# Mutational analysis of a nanobody designed against EngB

The target was the probable GTP-binding protein EngB from Verrucomicrobiota.

Target sequence: MKIDSARFIASATDLEACPPSNQPEFAFVGRSNVGKSSLINMLTNSKQLAKTSGTPGKTKLINLFRINNAWTLVDLPGYGYAKLSKQKQHDFNIHVSEYLNERENLKHIFLLVDSMLEPLDGDLAFAEWLQECGLPYSIIFTKTDRSSDAKVKNHSGQFLQGCEAWGLKPHNTYSCSAKTKQGRGQIMKWIESQLPKKKKGKTSPTINVGWMKKR

Starting nanobody, numbered sequentially rather than by an antibody scheme: QVQLQESGGGLVQPGGSLRLSCAASGFPISLRPMSWVRQAPGEGREWVSDISIDDGETFYADSVKGRFTIARDNVKNTLYLLMDSLKSDDTAVYYCARSIYFFPPESVAELGHWGQGTQVTVSS

All structures and binding outcomes came from computational prediction, not from measurement.

## Mutant 1

Arg32Tyr + Phe102Val was predicted to be strongly deleterious. In the parent, Arg32 (CDR1) formed salt bridges with target Glu128 and Glu132, while Phe102 (CDR3) lay against target Tyr79, Phe92, Ala125 and Phe126. The mutant could not be placed reliably, so its contacts were unknown, and neither mutation could be blamed alone.

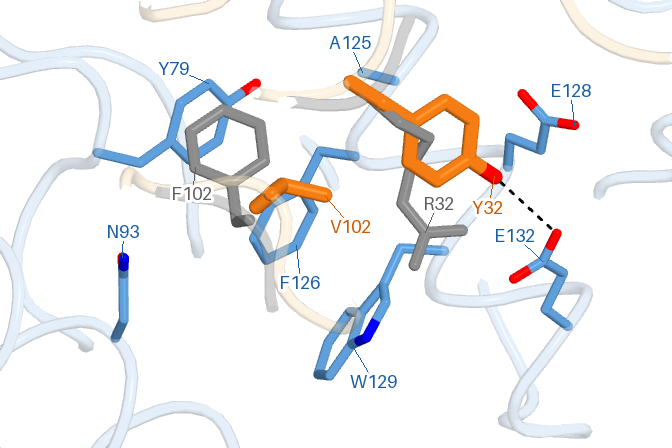
Arg32Tyr + Phe102Val near target Phe126, Glu128 and Glu132, with old side chains gray, new ones orange and target residues blue. These views use one predicted model apiece and draw its polar contacts as dashes; the description keeps to bonds found in a majority of the models.

## Mutant 2

Asp54Tyr + Phe103Pro reduced predicted binding. In CDR2, Asp54 had paired with target Arg31 and hydrogen-bonded to the Gly122 backbone; tyrosine instead met target Gly80, Ala82 and Gln89. In CDR3, proline touched target His90 and Asn93, giving up Phe103's backbone hydrogen bond to Asn93 and its packing against Tyr79, Leu84, Gln89 and Phe92. Lost nonpolar coverage plausibly contributed.

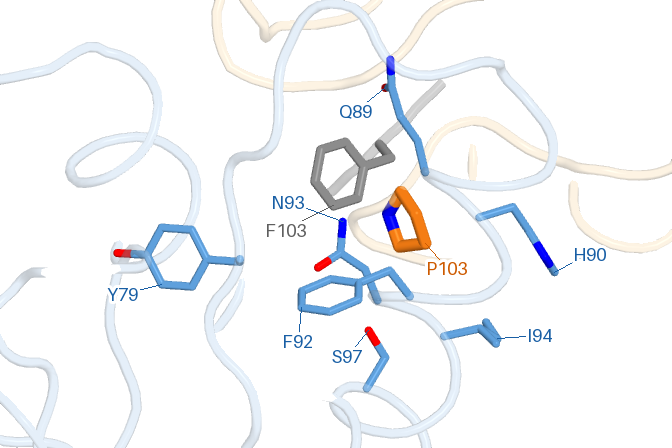
Phe103Pro beside target Tyr79, His90, Phe92 and Asn93.

## Mutant 3

Phe27Arg + Phe102Met left predicted binding essentially unchanged. Phe27 (CDR1) had only grazed target Trp166, whereas arginine formed a salt bridge with Glu128. Binder Met102 kept contact with target Phe126 and reached Trp129, suggesting that this position did not require an aromatic ring. The parent was retained.

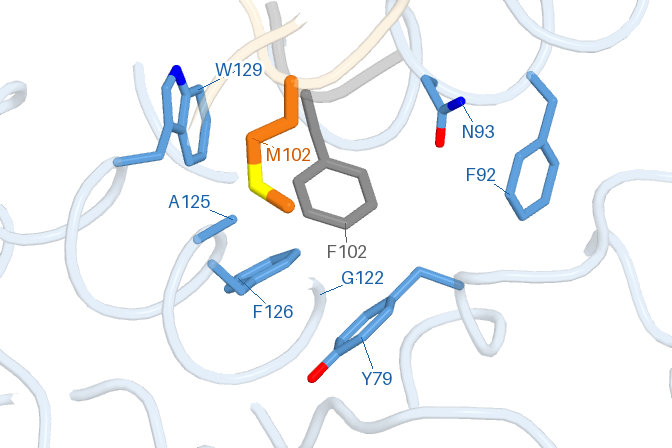
Phe102Met among target Tyr79, Phe126 and Trp129.

## Mutant 4

Pro28Ile + Glu106Gln was predicted to be neutral and was not kept. Isoleucine in CDR1 rested on target Trp166, as proline had. Gln106 (CDR3) stayed against target His90 and added a hydrogen bond to it, without evident benefit.

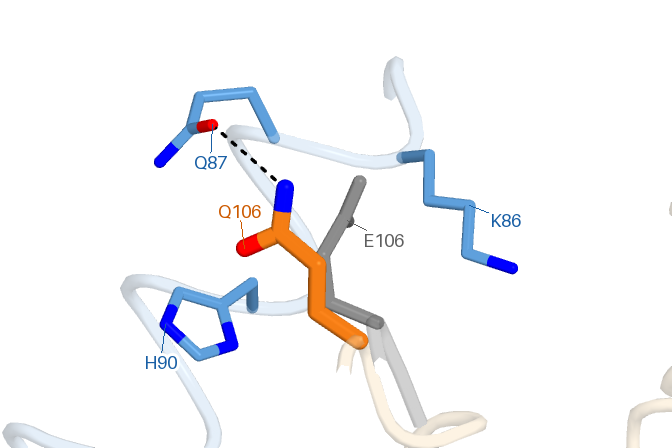
Glu106Gln near target Lys86, Gln87 and His90.

## Mutant 5

Arg32Ile + Pro104Val had no appreciable predicted effect, and the parent stood. Binder Ile32 replaced the salt bridges with packing against target Glu128, while the backbone of Val104 (CDR3) hydrogen-bonded to target Asn93, which proline had only brushed. New contacts from binder Arg98 and His113 to target Glu132 may have offset the lost charge pairing.

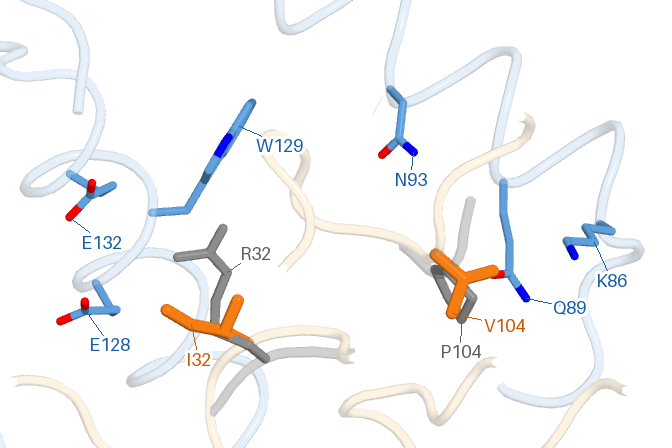
Arg32Ile + Pro104Val with target Asn93, Glu128 and Glu132.

## Mutant 6

Phe103Asp made the nanobody far less likely to bind, by the model. No reliable complex emerged. The parent's ring had sat among target Tyr79, Leu84, Gln89 and Phe92, and a short, charged side chain probably suited this largely nonpolar site poorly.

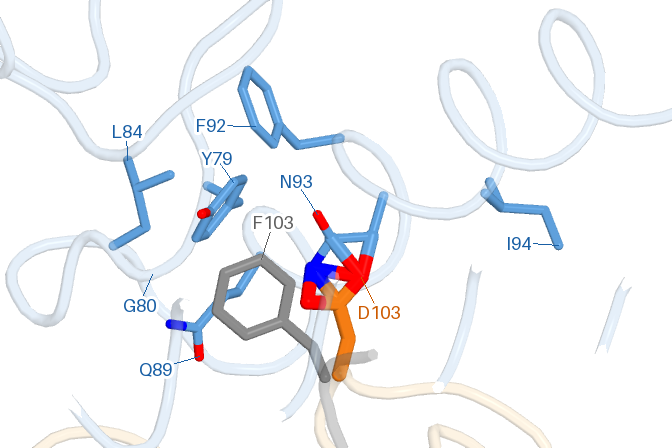
Phe103Asp amid target Tyr79, Leu84, Gln89 and Phe92.

## Mutant 7

With Asp54Asn + Asp55Tyr, predicted binding was about the same. Binder Asn54 lost the salt bridge to target Arg31 and the hydrogen bond to Gly122. Its neighbour Asp55 had scarcely reached target Lys83, but tyrosine lay against Tyr81 and Ala82. Either the changes cancelled or neither mattered much; the pair was not adopted.

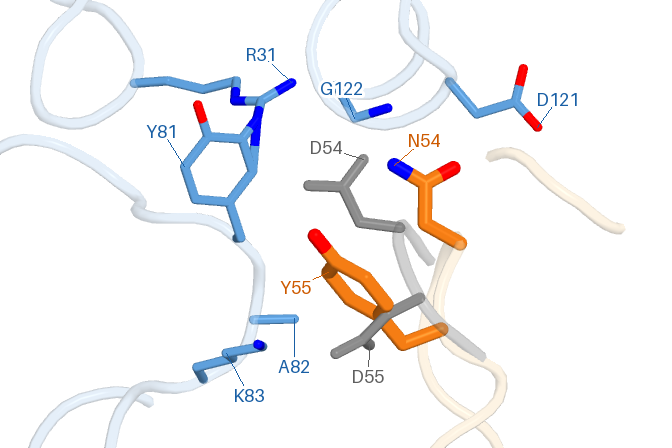
Asp54Asn + Asp55Tyr near target Arg31, Tyr81, Ala82 and Gly122.

## Mutant 8

Ile100Thr + Glu106Arg improved predicted binding and became the parent. Position 100 (CDR3) kept its backbone hydrogen bond to target Trp129. Binder Arg106 remained on target His90 and extended to Gln87, adding packing and a hydrogen bond. Reversing the charge near target Asp91 may also have helped, although the threonine's contribution was not separated.

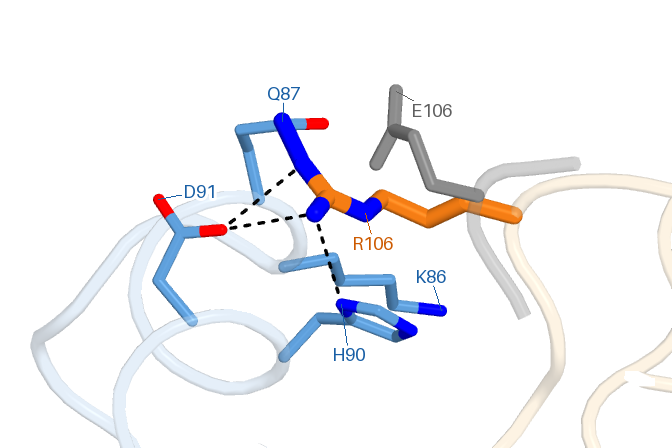
Glu106Arg beside target Gln87, His90 and Asp91.

## Mutant 9

The predicted effect of Ala109Ser was negative. Neither side chain at this CDR3 position made lasting contact with the target. Elsewhere, binder Phe102 exchanged target Trp129 for Asn93, Gly122 and Ala125, and binder Arg106 lost its packing against Gln87, suggesting an indirect effect on loop shape.

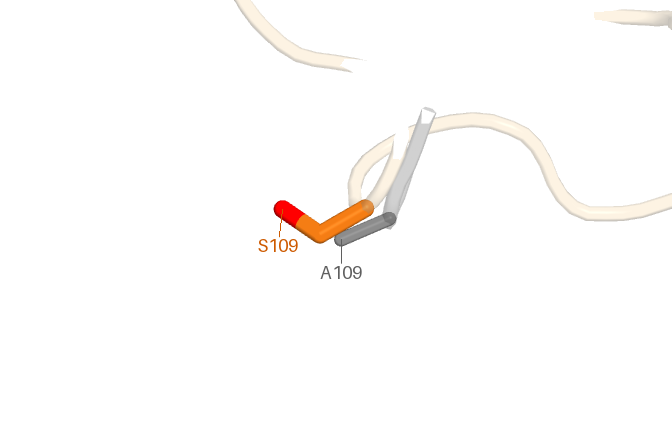
Ala109Ser, with no target residue near enough to draw.

## Mutant 10

Glu57Gly was predicted to be beneficial and was carried forward. Glycine removed a CDR2 salt bridge with target Lys86 and made no stable contact itself. However, binder Ser52 gained a hydrogen bond to target Gln89, and binder Asp54 replaced Ile53 against target Asp121, despite the like charges. Glycine may have let the loop settle differently, but the contacts did not clearly explain the gain.

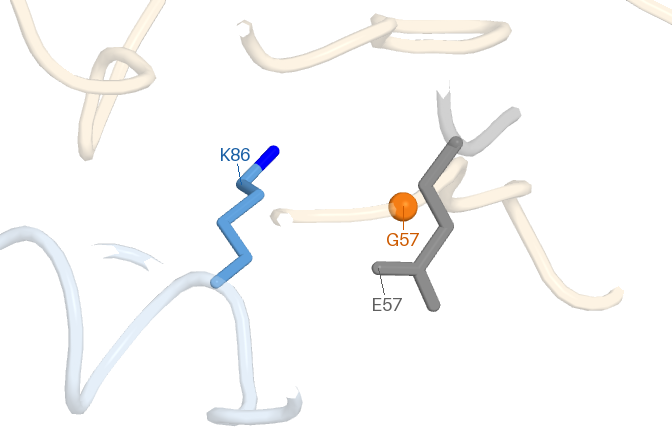
Glu57Gly and target Lys86.

## Mutant 11

Asp55Gly + Arg106Glu sharply reduced predicted binding. Binder Gly55 lost contact with target Ala82, and Ser52 lost its hydrogen bond to target Gln89. The restored glutamate still touched target His90 and even hydrogen-bonded to the Gln87 backbone. Any penalty at position 106 therefore seemed more likely to come from charge than from missing contacts.

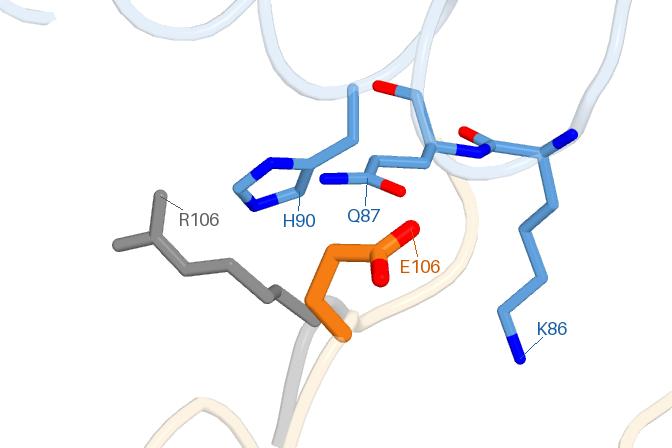
Arg106Glu near target Lys86, Gln87 and His90.

## Mutant 12

For Asp55Tyr + Glu110Thr, the predicted effect was strongly negative. Neither new residue engaged the target steadily, whereas Asp55 had touched target Ala82 and Glu110 (CDR3) had packed against and hydrogen-bonded to target His90. The salt bridge from binder Asp50 to target Lys86 also disappeared. Tolerance of Tyr55 in mutant 7 pointed toward the loss of Glu110, though that background differed.

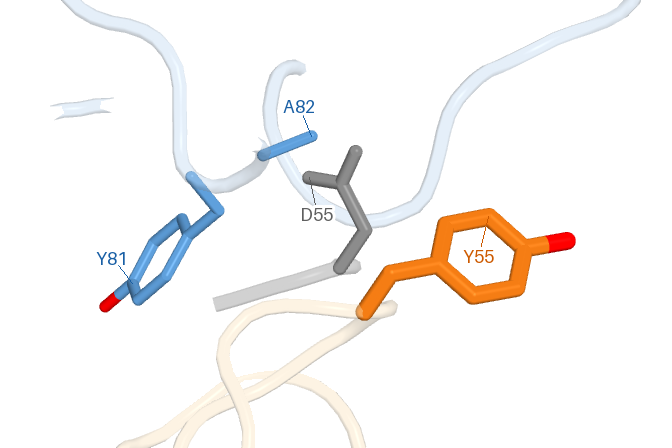
Asp55Tyr beside target Tyr81 and Ala82.

## Mutant 13

The Ile53Glu + Asp54Ser mutant was less likely to bind, by the model. Position 53 (CDR2) moved from target Tyr81 to Ala125. Binder Ser54 hydrogen-bonded to target Asp121 but gave up Arg31, Tyr81 and Gly122. These losses, or a new carboxylate beside an acidic helix, could account for the decline.

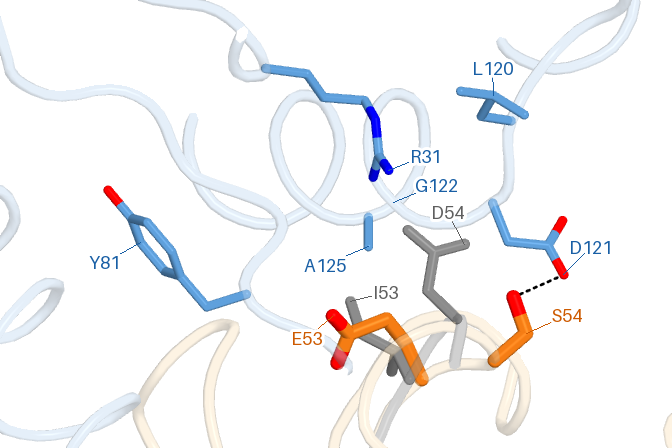
Ile53Glu + Asp54Ser with target Arg31, Tyr81, Asp121 and Ala125.

## Mutant 14

Asp55Gly + Phe102Leu had a positive predicted effect and became the parent. Leucine kept contact with target Phe126 and Trp129 and added Ala125, while releasing Tyr81 and Asn93. Binder Gly55 only skimmed target residues 81–83, and binder Asp54 drew away from target Asp121. A better nonpolar fit or relief of repulsion may have been responsible; since Gly55 also occurred in mutant 11, it did not guarantee a gain.

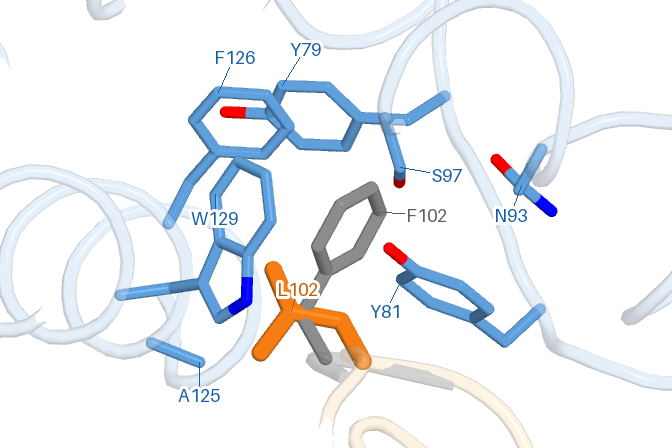
Phe102Leu among target Ala125, Phe126 and Trp129.

## Mutant 15

Leu31Gly was predicted to be deleterious. Leu31 (CDR1) had covered target Asp121, Leu124 and Ala125, whereas glycine hardly reached Ala125 and Trp166. Binder Asp54 also lost its hydrogen bond to target Gly122. Removing the side chain probably left this helical surface poorly covered.

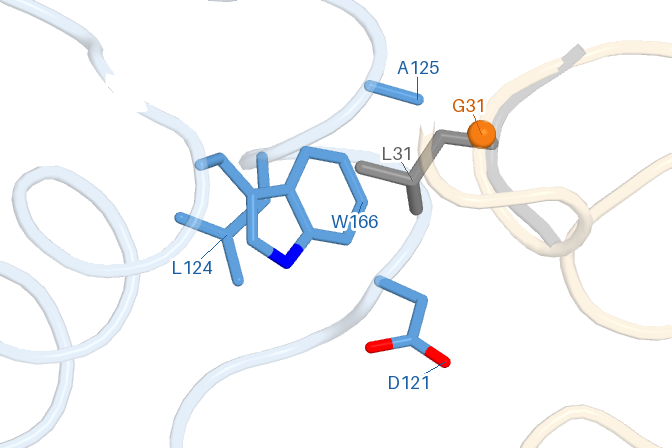
Leu31Gly near target Asp121, Leu124, Ala125 and Trp166.

## Final design and target preferences

The best design was mutant 14, which carried Asp55Gly + Glu57Gly + Ile100Thr + Phe102Leu + Glu106Arg. Its predicted binding was greatly improved over the start, and its interface was modelled with confidence.

Final sequence: QVQLQESGGGLVQPGGSLRLSCAASGFPISLRPMSWVRQAPGEGREWVSDISIDGGGTFYADSVKGRFTIARDNVKNTLYLLMDSLKSDDTAVYYCARSTYLFPPRSVAELGHWGQGTQVTVSS

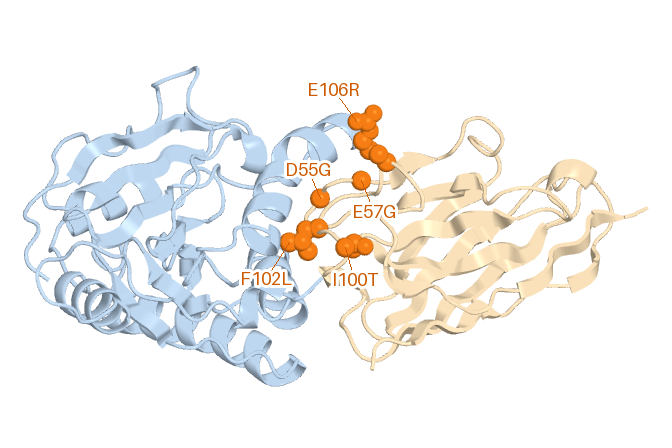
The final complex, with the target pale blue, the binder pale orange and mutated side chains as orange spheres.

The predictions favored a nonpolar core: binder Leu31 and Leu102 along the target helix spanning Asp121 to Trp129, and binder Phe103 against the helix bearing Gln89 to Ile94. Around it, they favored binder Arg106 and Glu110 at target His90, binder Ile53 and Asp54 at target Tyr81 and Arg31, and glycine at binder position 57. Gly55 and Thr100 were supported only in combination, as was Leu102. Binder Arg32 and Arg98 faced the target's Glu128–Glu132 acidic patch, although Arg32 was replaceable in one pairing, and binder Asp50 met target Lys86.

Single mutations argued against aspartate at binder position 103, glycine at 31 and serine at 109. Paired mutations cautioned, less certainly, against glutamate at 106, losing Glu110, proline at 103, replacing Ile53 and Asp54 together, and combining Tyr32 with Val102.